User: The target is a PRC-barrel domain-containing protein from Archaea, or possibly one domain of it: MSAVNPTVFHMLERLVGKRVLAVINRDFGYEGLLAVVSHEPPGVWLTESEAVILRSTVVSPIPQIVNREPKGDIFLHLDAIQRLESVSEGKPSARR
The starting design is an 82-residue minibinder: HKPPLYNILTIDIQKNGATMEVKNFTEEELKEAVRDKKVAKEMIEQLEDIANDEELPKKLREMAKENAEKAKKYLKEYEAAQ

Co-folded model of the target and the binder:
């Protein structure tokens, strides 16, 4: 990745402190708390992260997480990220 | 059973120049999302933050404002029906 658009960093900074899904490709990503946006190297630190397997369906355009593997703190270089989404996790229905 | 996951804002990193988009919610999706007050609060806060950020493109700010207003309307309607 040559020069990163400054607007990219502005957009990422607005998501610091929020949960995000960093999509690596159609099938794989990391979900976690966006803790730090790094400029050199350009990337993001996620905490409380999980590696996730993704599946899209015709019924739900929101990617479904079908598997999670805890990863803790992880750095993801922007070159590895296809897109990054802010997410909010609803409460489990009748399960406690 | 898995908790539902709602995406709100998307940053496309690999596209030329990277862009941020507000998710294009259908009316059904917004009404379902606001049934969870935590989700509704987080969604409205993020959308309002974007709507008020003058460093972001006007089109994005207008979309965020529109969706924030819809989410608040549907949340009030849901709460009134409870």
């Amino acid at each position: 990745m040559s020069a990163v658009n400054p607007t990219v960093f502005h957009m990422l900074e607005r998501l610091v402190g929020k949960r995000v899904l960093a999509v690596i490709n159609r099938d794989f990503g990391y979900e976690g708390l966006l803790a730090v946006v790094s400029h050199e190297p350009p990337g993001v630190w996620l905490t409380e992260s999980e590696a996730v397997i993704l599946r899209s369906t015709v019924v739900s355009p929101i990617p479904q997480i079908v598997n999670r593997e805890p990863k803790g703190d992880i750095f993801l270089h922007l070159d590895a990220i296809q897109r990054l989404e802010s997410v909010s996790e609803g409460k489990p229905s009748a399960r406690r | 059973h898995k908790p539902p996951l709602y995406n709100i804002l998307t940053i496309d990193i690999q596209k030329n120049g990277a862009t941020m988009e507000v998710k294009n919610f259908t009316e059904e999706e917004l009404k379902e999302a606001v049934r969870d007050k935590k989700v509704a609060k987080e969604m409205i806060e993020q959308l309002e933050d974007i709507a008020n950020d003058e460093e972001l493109p006007k089109k994005l700010r207008e979309m965020a404002k529109e969706n924030a207003e819809k989410a608040k309307k549907y949340l009030k309607e849901y709460e009134a029906a409870q």
Where do the two meet?

Reply: The binder's first strand pairs with the target strand running from Gln82 to Glu89. Its second helix and nearby loops cover that strand and the target's helical stretch from Val8 to Leu15. The structures described here, like every gain, loss and neutral outcome, are computational estimates rather than measurements.

User: Each trial alters the binder and is compared with the parent, the best design so far. What does the replacement K59E do?

Reply: Predicted binding is essentially unchanged, so the starting design remains the parent. Position 59 is in the binder's third helix, where neither lysine nor glutamate keeps contact with the target. That may be why reversing the charge matters so little.

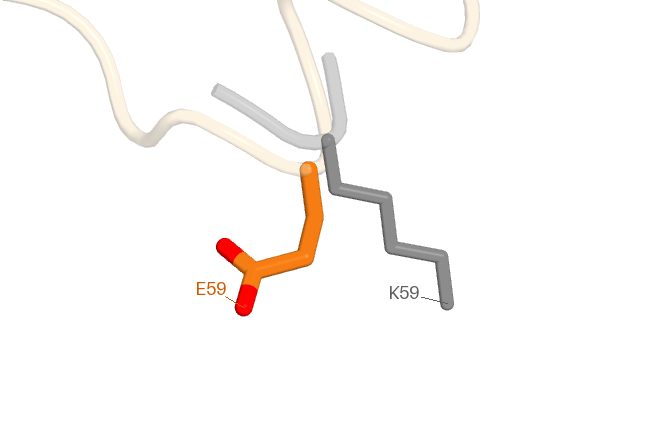
K59E, with no target residue near enough to draw, in close-up colours of gray for the old side chain, orange for the new and blue for the target. Throughout, dashed lines are the polar contacts of just the one model drawn; some don't hold up in repeat predictions, and the text doesn't count them.

User: What about P57D?

Reply: Predicted binding is improved, and this design becomes the parent. Neither residue at this loop position engages the target, and binder Leu5 loses its contact with target Ile65, so the contacts don't explain the gain. Aspartate often caps the start of a helix and might steady the binder's third one.

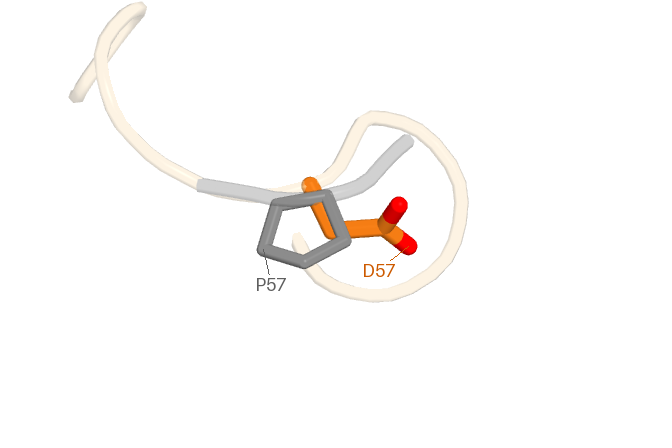
P57D, with no target residue close enough to appear.

User: And I8T together with L56R?

Reply: The pair is much less likely to bind, by the model, and is dropped. In the parent, binder Ile8 makes a backbone hydrogen bond with target Ser86, and binder Leu56, in a loop, rests against target His10. The variant cannot be placed reliably on the target. Both replacements make a hydrophobic position polar, and either could be responsible.

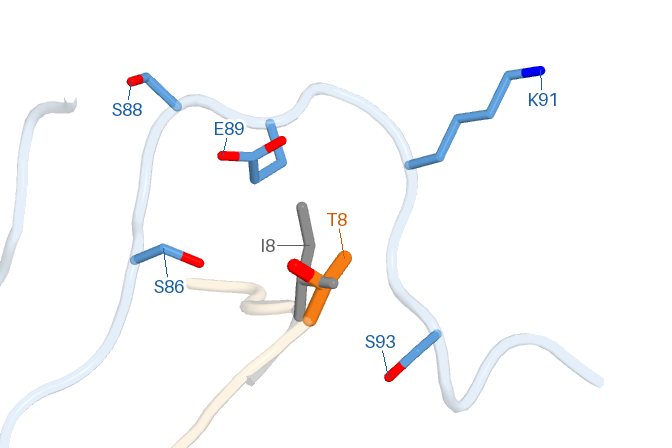
I8T near target Ser86, Ser88 and Glu89.

User: How does K38M fare?

Reply: It is expected to reduce affinity sharply. Lys38, in the binder's second helix, donates a hydrogen bond to the backbone of target Glu89. Methionine is about as long but has no donor in its side chain, and only grazes target Ser88. Neighbouring contacts rearrange, apparently without making up for the lost bond.

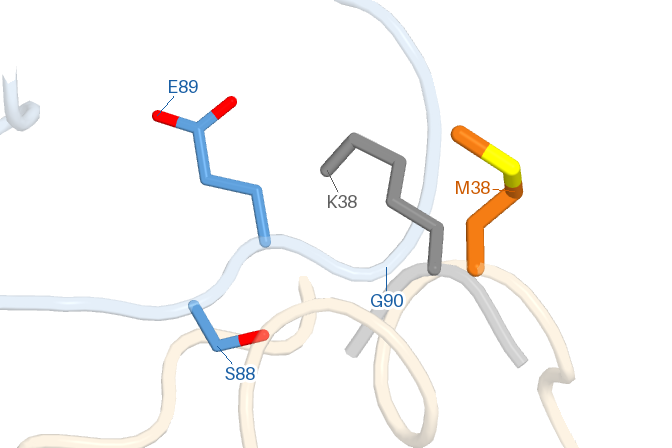
K38M beside target Ser88, Glu89 and Gly90.

User: What happens with L5T and D36Y?

Reply: Predicted binding is reduced. Thr5, on the binder's first strand, still meets target Glu89 as leucine does. In a binder loop, Tyr36 gives up the aspartate's hydrogen bond to the backbone of target Lys91, and binder Pro4 separates from target Gly90. This end of the interface seems to loosen, though the two replacements cannot be judged separately.

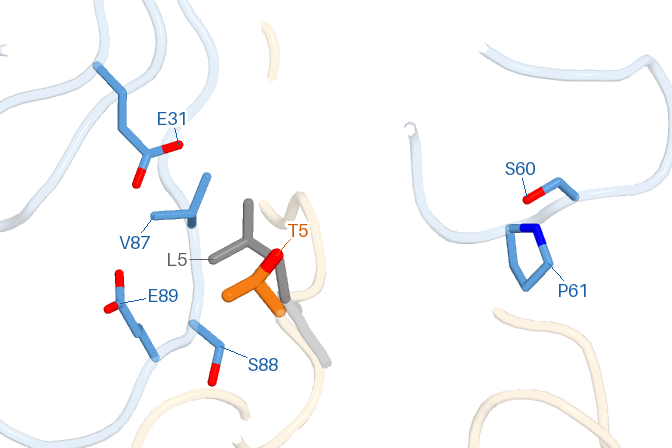
L5T with target residues including Val87, Ser88 and Glu89.

User: What comes of I13L with A33L?

Reply: This pair is expected to enhance affinity, and it forms the new parent. In the loop after the binder's first strand, Leu13 keeps the contact with target Ile81 and the backbone hydrogen bond with target Gln82, but loses isoleucine's contact with target Leu78. Position 33, in the binder's first helix, stays clear of the target. No added contact accounts for the gain. A better local fit or a firmer binder core is possible, but neither replacement can be credited alone.

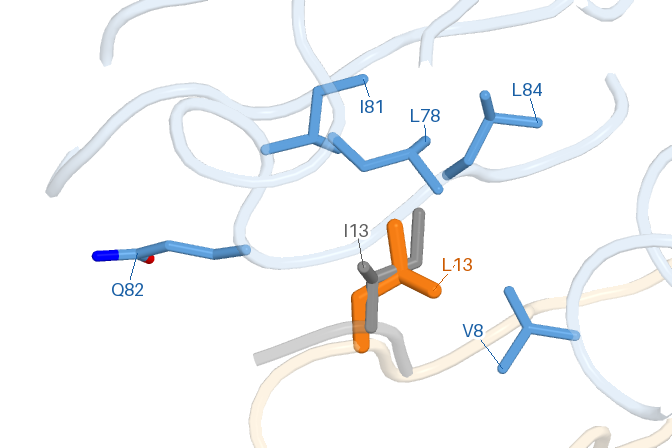
I13L among target Val8, Leu78, Ile81, Gln82 and Leu84.

User: What does V34G do?

Reply: By the model, the design is less likely to bind. Neither residue at this position in the binder's first helix holds on to the target, and a new contact appears between binder Lys23 and target Pro61. The cost is probably internal, since glycine removes a side chain and tends to destabilize helices.

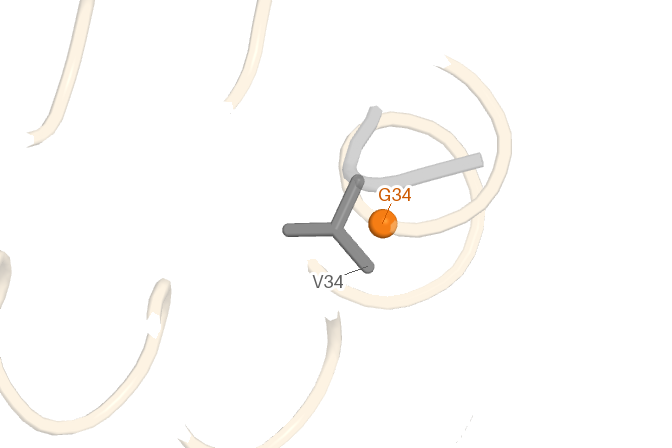
V34G, with no target residue within drawing range.

User: And Q14T?

Reply: Predicted binding stays about the same, and the parent is kept. Binder Gln14, in a loop, lies against target Gln82 and shares a backbone hydrogen bond with it. Threonine keeps the contact without the bond, which suggests some latitude here.

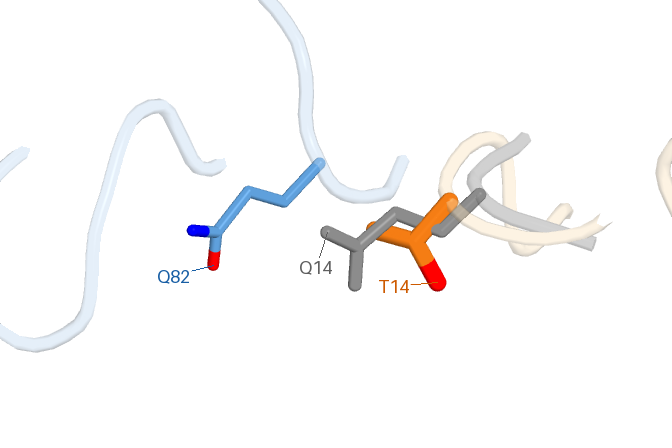
Q14T next to target Gln82.

User: How about I8V plus E55N?

Reply: Predicted binding is greatly reduced. Binder Val8 preserves the strand's backbone hydrogen bond with target Ser86. In a binder loop, Asn55 still touches target His10 but lacks the glutamate's hydrogen bond to it. A shorter, uncharged side chain may suit the histidine less well, although the smaller valine could also weaken the binder's own packing.

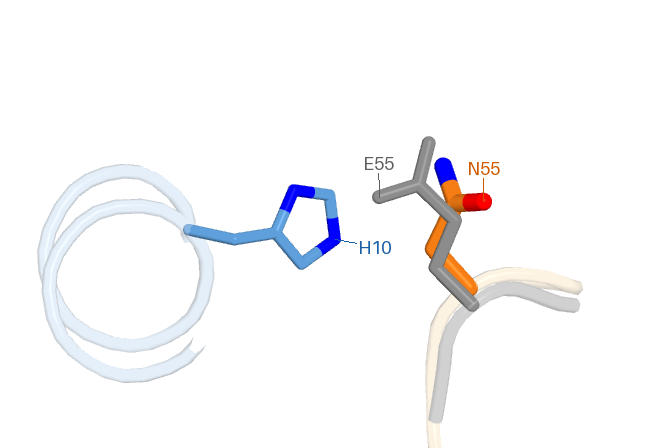
E55N beside target His10.

User: What is the effect of P4A?

Reply: It is expected to reduce affinity. Pro4, just before the binder's first strand, nestles against target Gly90 and makes a backbone hydrogen bond with it. Alanine keeps that bond and adds one to target Lys91, but loses the snug contact. The proline ring's shape and rigidity may be worth more than the extra bond.

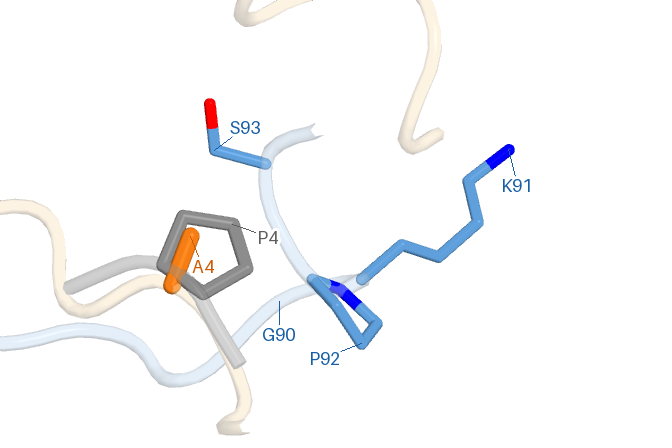
P4A alongside target Gly90, Lys91, Pro92 and Ser93.

User: What about Q46F?

Reply: The model makes it far less likely to bind. Gln46, in the binder's second helix, touches target Lys18 and hydrogen-bonds to target Ser86. Phenylalanine reaches target Leu15 as well as Lys18, but cannot make that bond. Binder Ile11 loses Leu15, and binder Lys38 loses its bond to target Glu89. The ring appears to displace useful contacts.

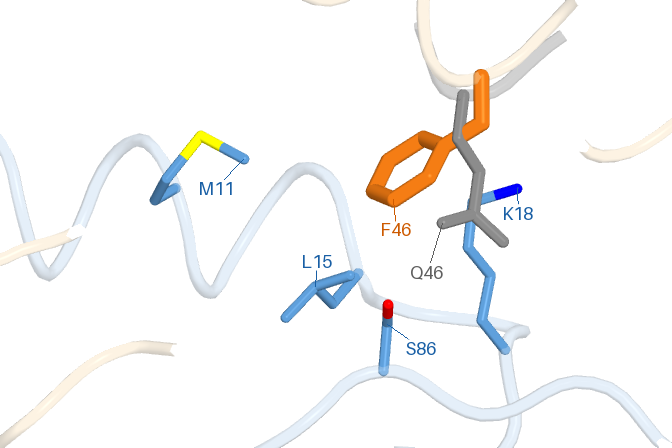
Q46F among target Met11, Leu15, Lys18 and Ser86.

User: And L56D?

Reply: Predicted binding drops steeply. Binder Leu56 leans on target His10, whereas aspartate forms a salt bridge with target Arg14. Meanwhile binder Asp49 loses its own bridge to that arginine, and binder Asp53 loses its packing against His10. The new acid seems to compete for an arginine already served, while removing hydrophobic cover from the histidine.

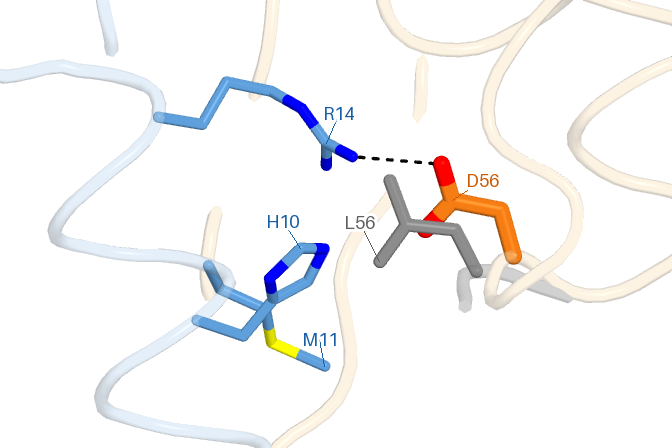
L56D near target His10, Met11 and Arg14.

User: How does T10D turn out?

Reply: A large reduction in affinity is expected. Binder Thr10 lies on the paired strand against target Arg83 and Glu85, and with aspartate there the model finds no dependable arrangement of the complex. Aspartate suits strands poorly, and repulsion from Glu85 may outweigh any attraction to Arg83.

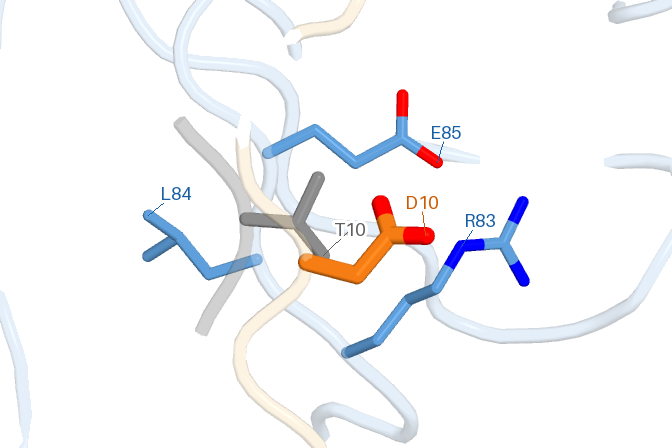
T10D facing target Arg83, Leu84 and Glu85.

User: What happens with F25Y and Q46F together?

Reply: Predicted binding is reduced. Position 25, in a binder loop, has no lasting target contact in either form. Binder Phe46 again meets target Leu15 and Lys18 and gives up the bond to target Ser86, while binder Asn7 gains a hydrogen bond to target Glu85. The loss is milder than with Q46F alone, so Tyr25 may compensate indirectly.

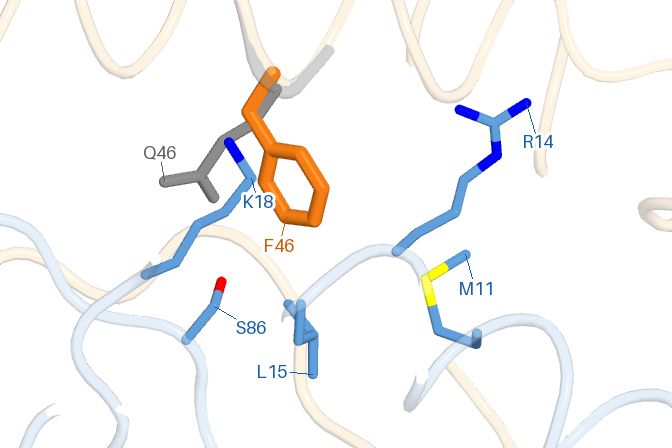
Q46F with target Met11, Arg14, Leu15, Lys18 and Ser86.

User: And T10I with Q14T?

Reply: The design is about as likely to bind as the parent, by the model, and is not adopted. Binder Ile10 keeps contact with target Glu85 but not Arg83. Binder Thr14 retains both the contact and the backbone bond with target Gln82, and binder Asn7 gains a hydrogen bond to Glu85. Like threonine, isoleucine is uncharged, beta-branched and comfortable in strands, which may be what position 10 needs.

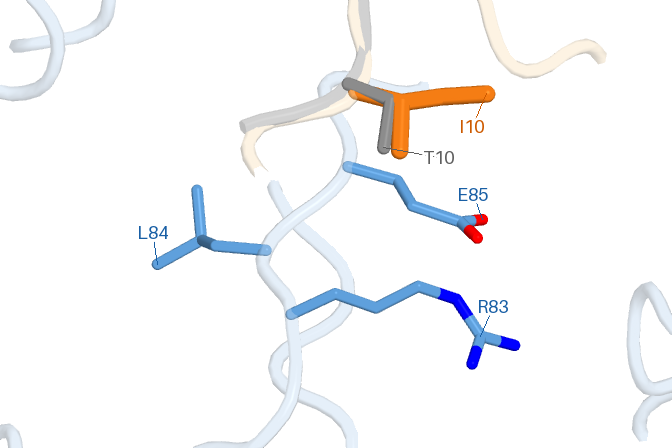
T10I across from target Arg83, Leu84 and Glu85.

User: What does Q46K do?

Reply: It is expected to reduce affinity substantially. Binder Lys46 hydrogen-bonds to target Ser88, abandoning the glutamine's partners, target Ser86 and Lys18. The binder's Leu9 also loses a hydrogen bond to Ser86. Repulsion from Lys18 may contribute, but lysine and phenylalanine both forfeit the Ser86 bond, which points to that as the shared weakness.

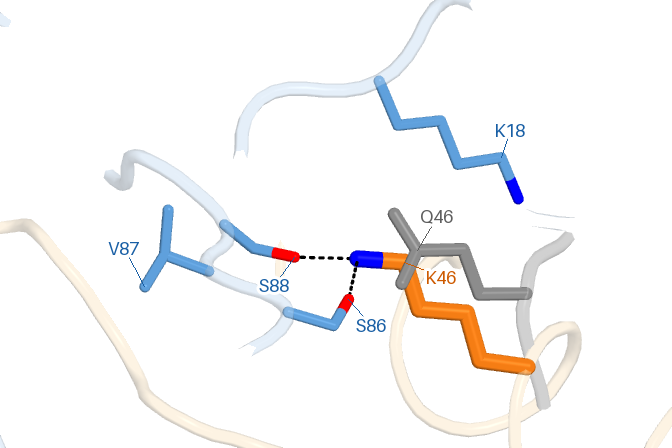
Q46K near target Lys18, Ser86, Val87 and Ser88.

User: What about D53N?

Reply: Predicted binding is strongly reduced. From a binder loop, Asp53 hydrogen-bonds to target His10, forms a salt bridge with target Arg14 and fits against both. Asparagine merely brushes the arginine, and binder Ile50 and Glu55 lose packing contacts with the same patch. Because the two side chains are so similar in shape, the negative charge is probably what counts.

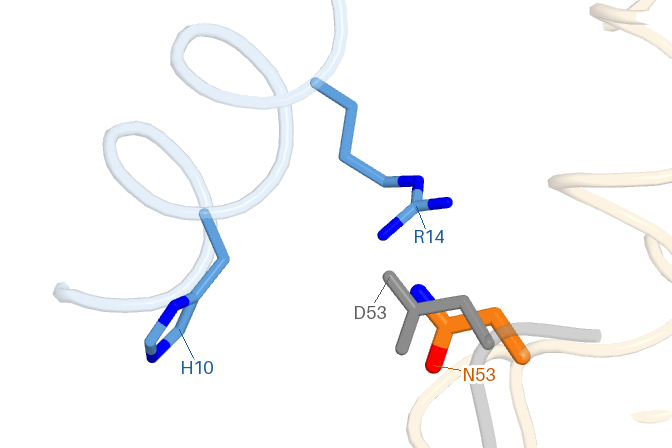
D53N beside target His10 and Arg14.

User: How do A18L and Q46F fare as a pair?

Reply: They leave the design much less likely to bind, by the model. Ala18, in a binder loop, sits against target Val8, while leucine loses that contact and only skims target Asn5. Binder Phe46 once more trades the bond to target Ser86 for contact with target Leu15. Q46F alone already has a large predicted cost, so the share due to A18L is unclear.

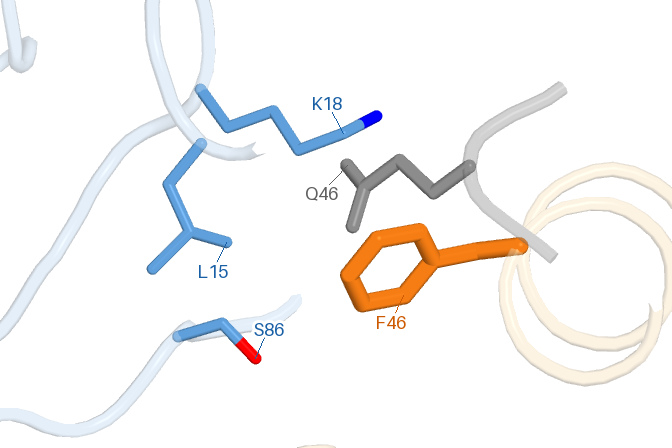
Q46F next to target Leu15, Lys18 and Ser86.

User: And D49K?

Reply: It is expected to reduce affinity. Asp49, in the binder's second helix, forms a salt bridge with target Arg14, which lysine hardly reaches. The likely reason is that a like charge replaces an attractive one.

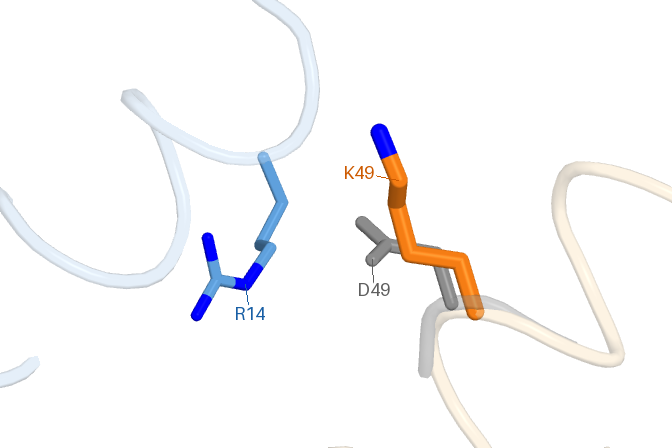
D49K near target Arg14.

User: Which design is best overall?

Reply: The one carrying P57D, I13L and A33L. Its predicted binding is greatly improved over the start, and its interface is modelled with confidence.
Its sequence is: HKPPLYNILTIDLQKNGATMEVKNFTEEELKELVRDKKVAKEMIEQLEDIANDEELDKKLREMAKENAEKAKKYLKEYEAAQ

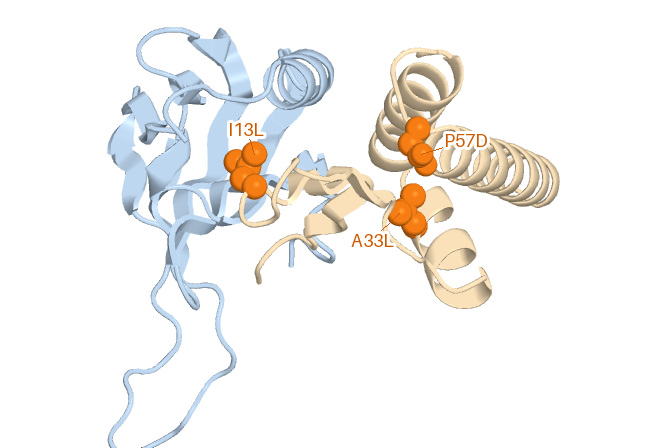
The whole final complex, with the target in pale blue, the binder in pale orange and the side chains that differ from the start as orange spheres.

User: So what does this target want from a binder?

Reply: The predictions favor a strand that pairs along target Gln82 to Ser88, preceded by a rigid binder Pro4 against target Gly90. Binder position 10 does best uncharged and beta-branched, with aspartate avoided, while position 14 accepts glutamine or threonine. Binder Ile11 and Met20 supply hydrophobic contact around target Met11, though neither is varied here.

Along the target strand, the model prefers particular polar partners: binder Gln46 for target Ser86, and binder Lys38 for the backbone of target Glu89. Phenylalanine or lysine at 46 and methionine at 38 are best avoided.

At target His10 and Arg14, it favors acids at binder positions 49 and 53, with hydrophobic Leu56 beside them rather than another acid. Binder Ile8, Asp36 and Glu55 seem worth keeping, though the evidence comes only from paired replacements.

Away from the interface, the predictions favor Asp57 and disfavor glycine at 34, and they support Leu33 in combination with the interface residue Leu13. This suggests that the binder's own fold matters too, and that a new contact is of little use if it displaces a well-placed one.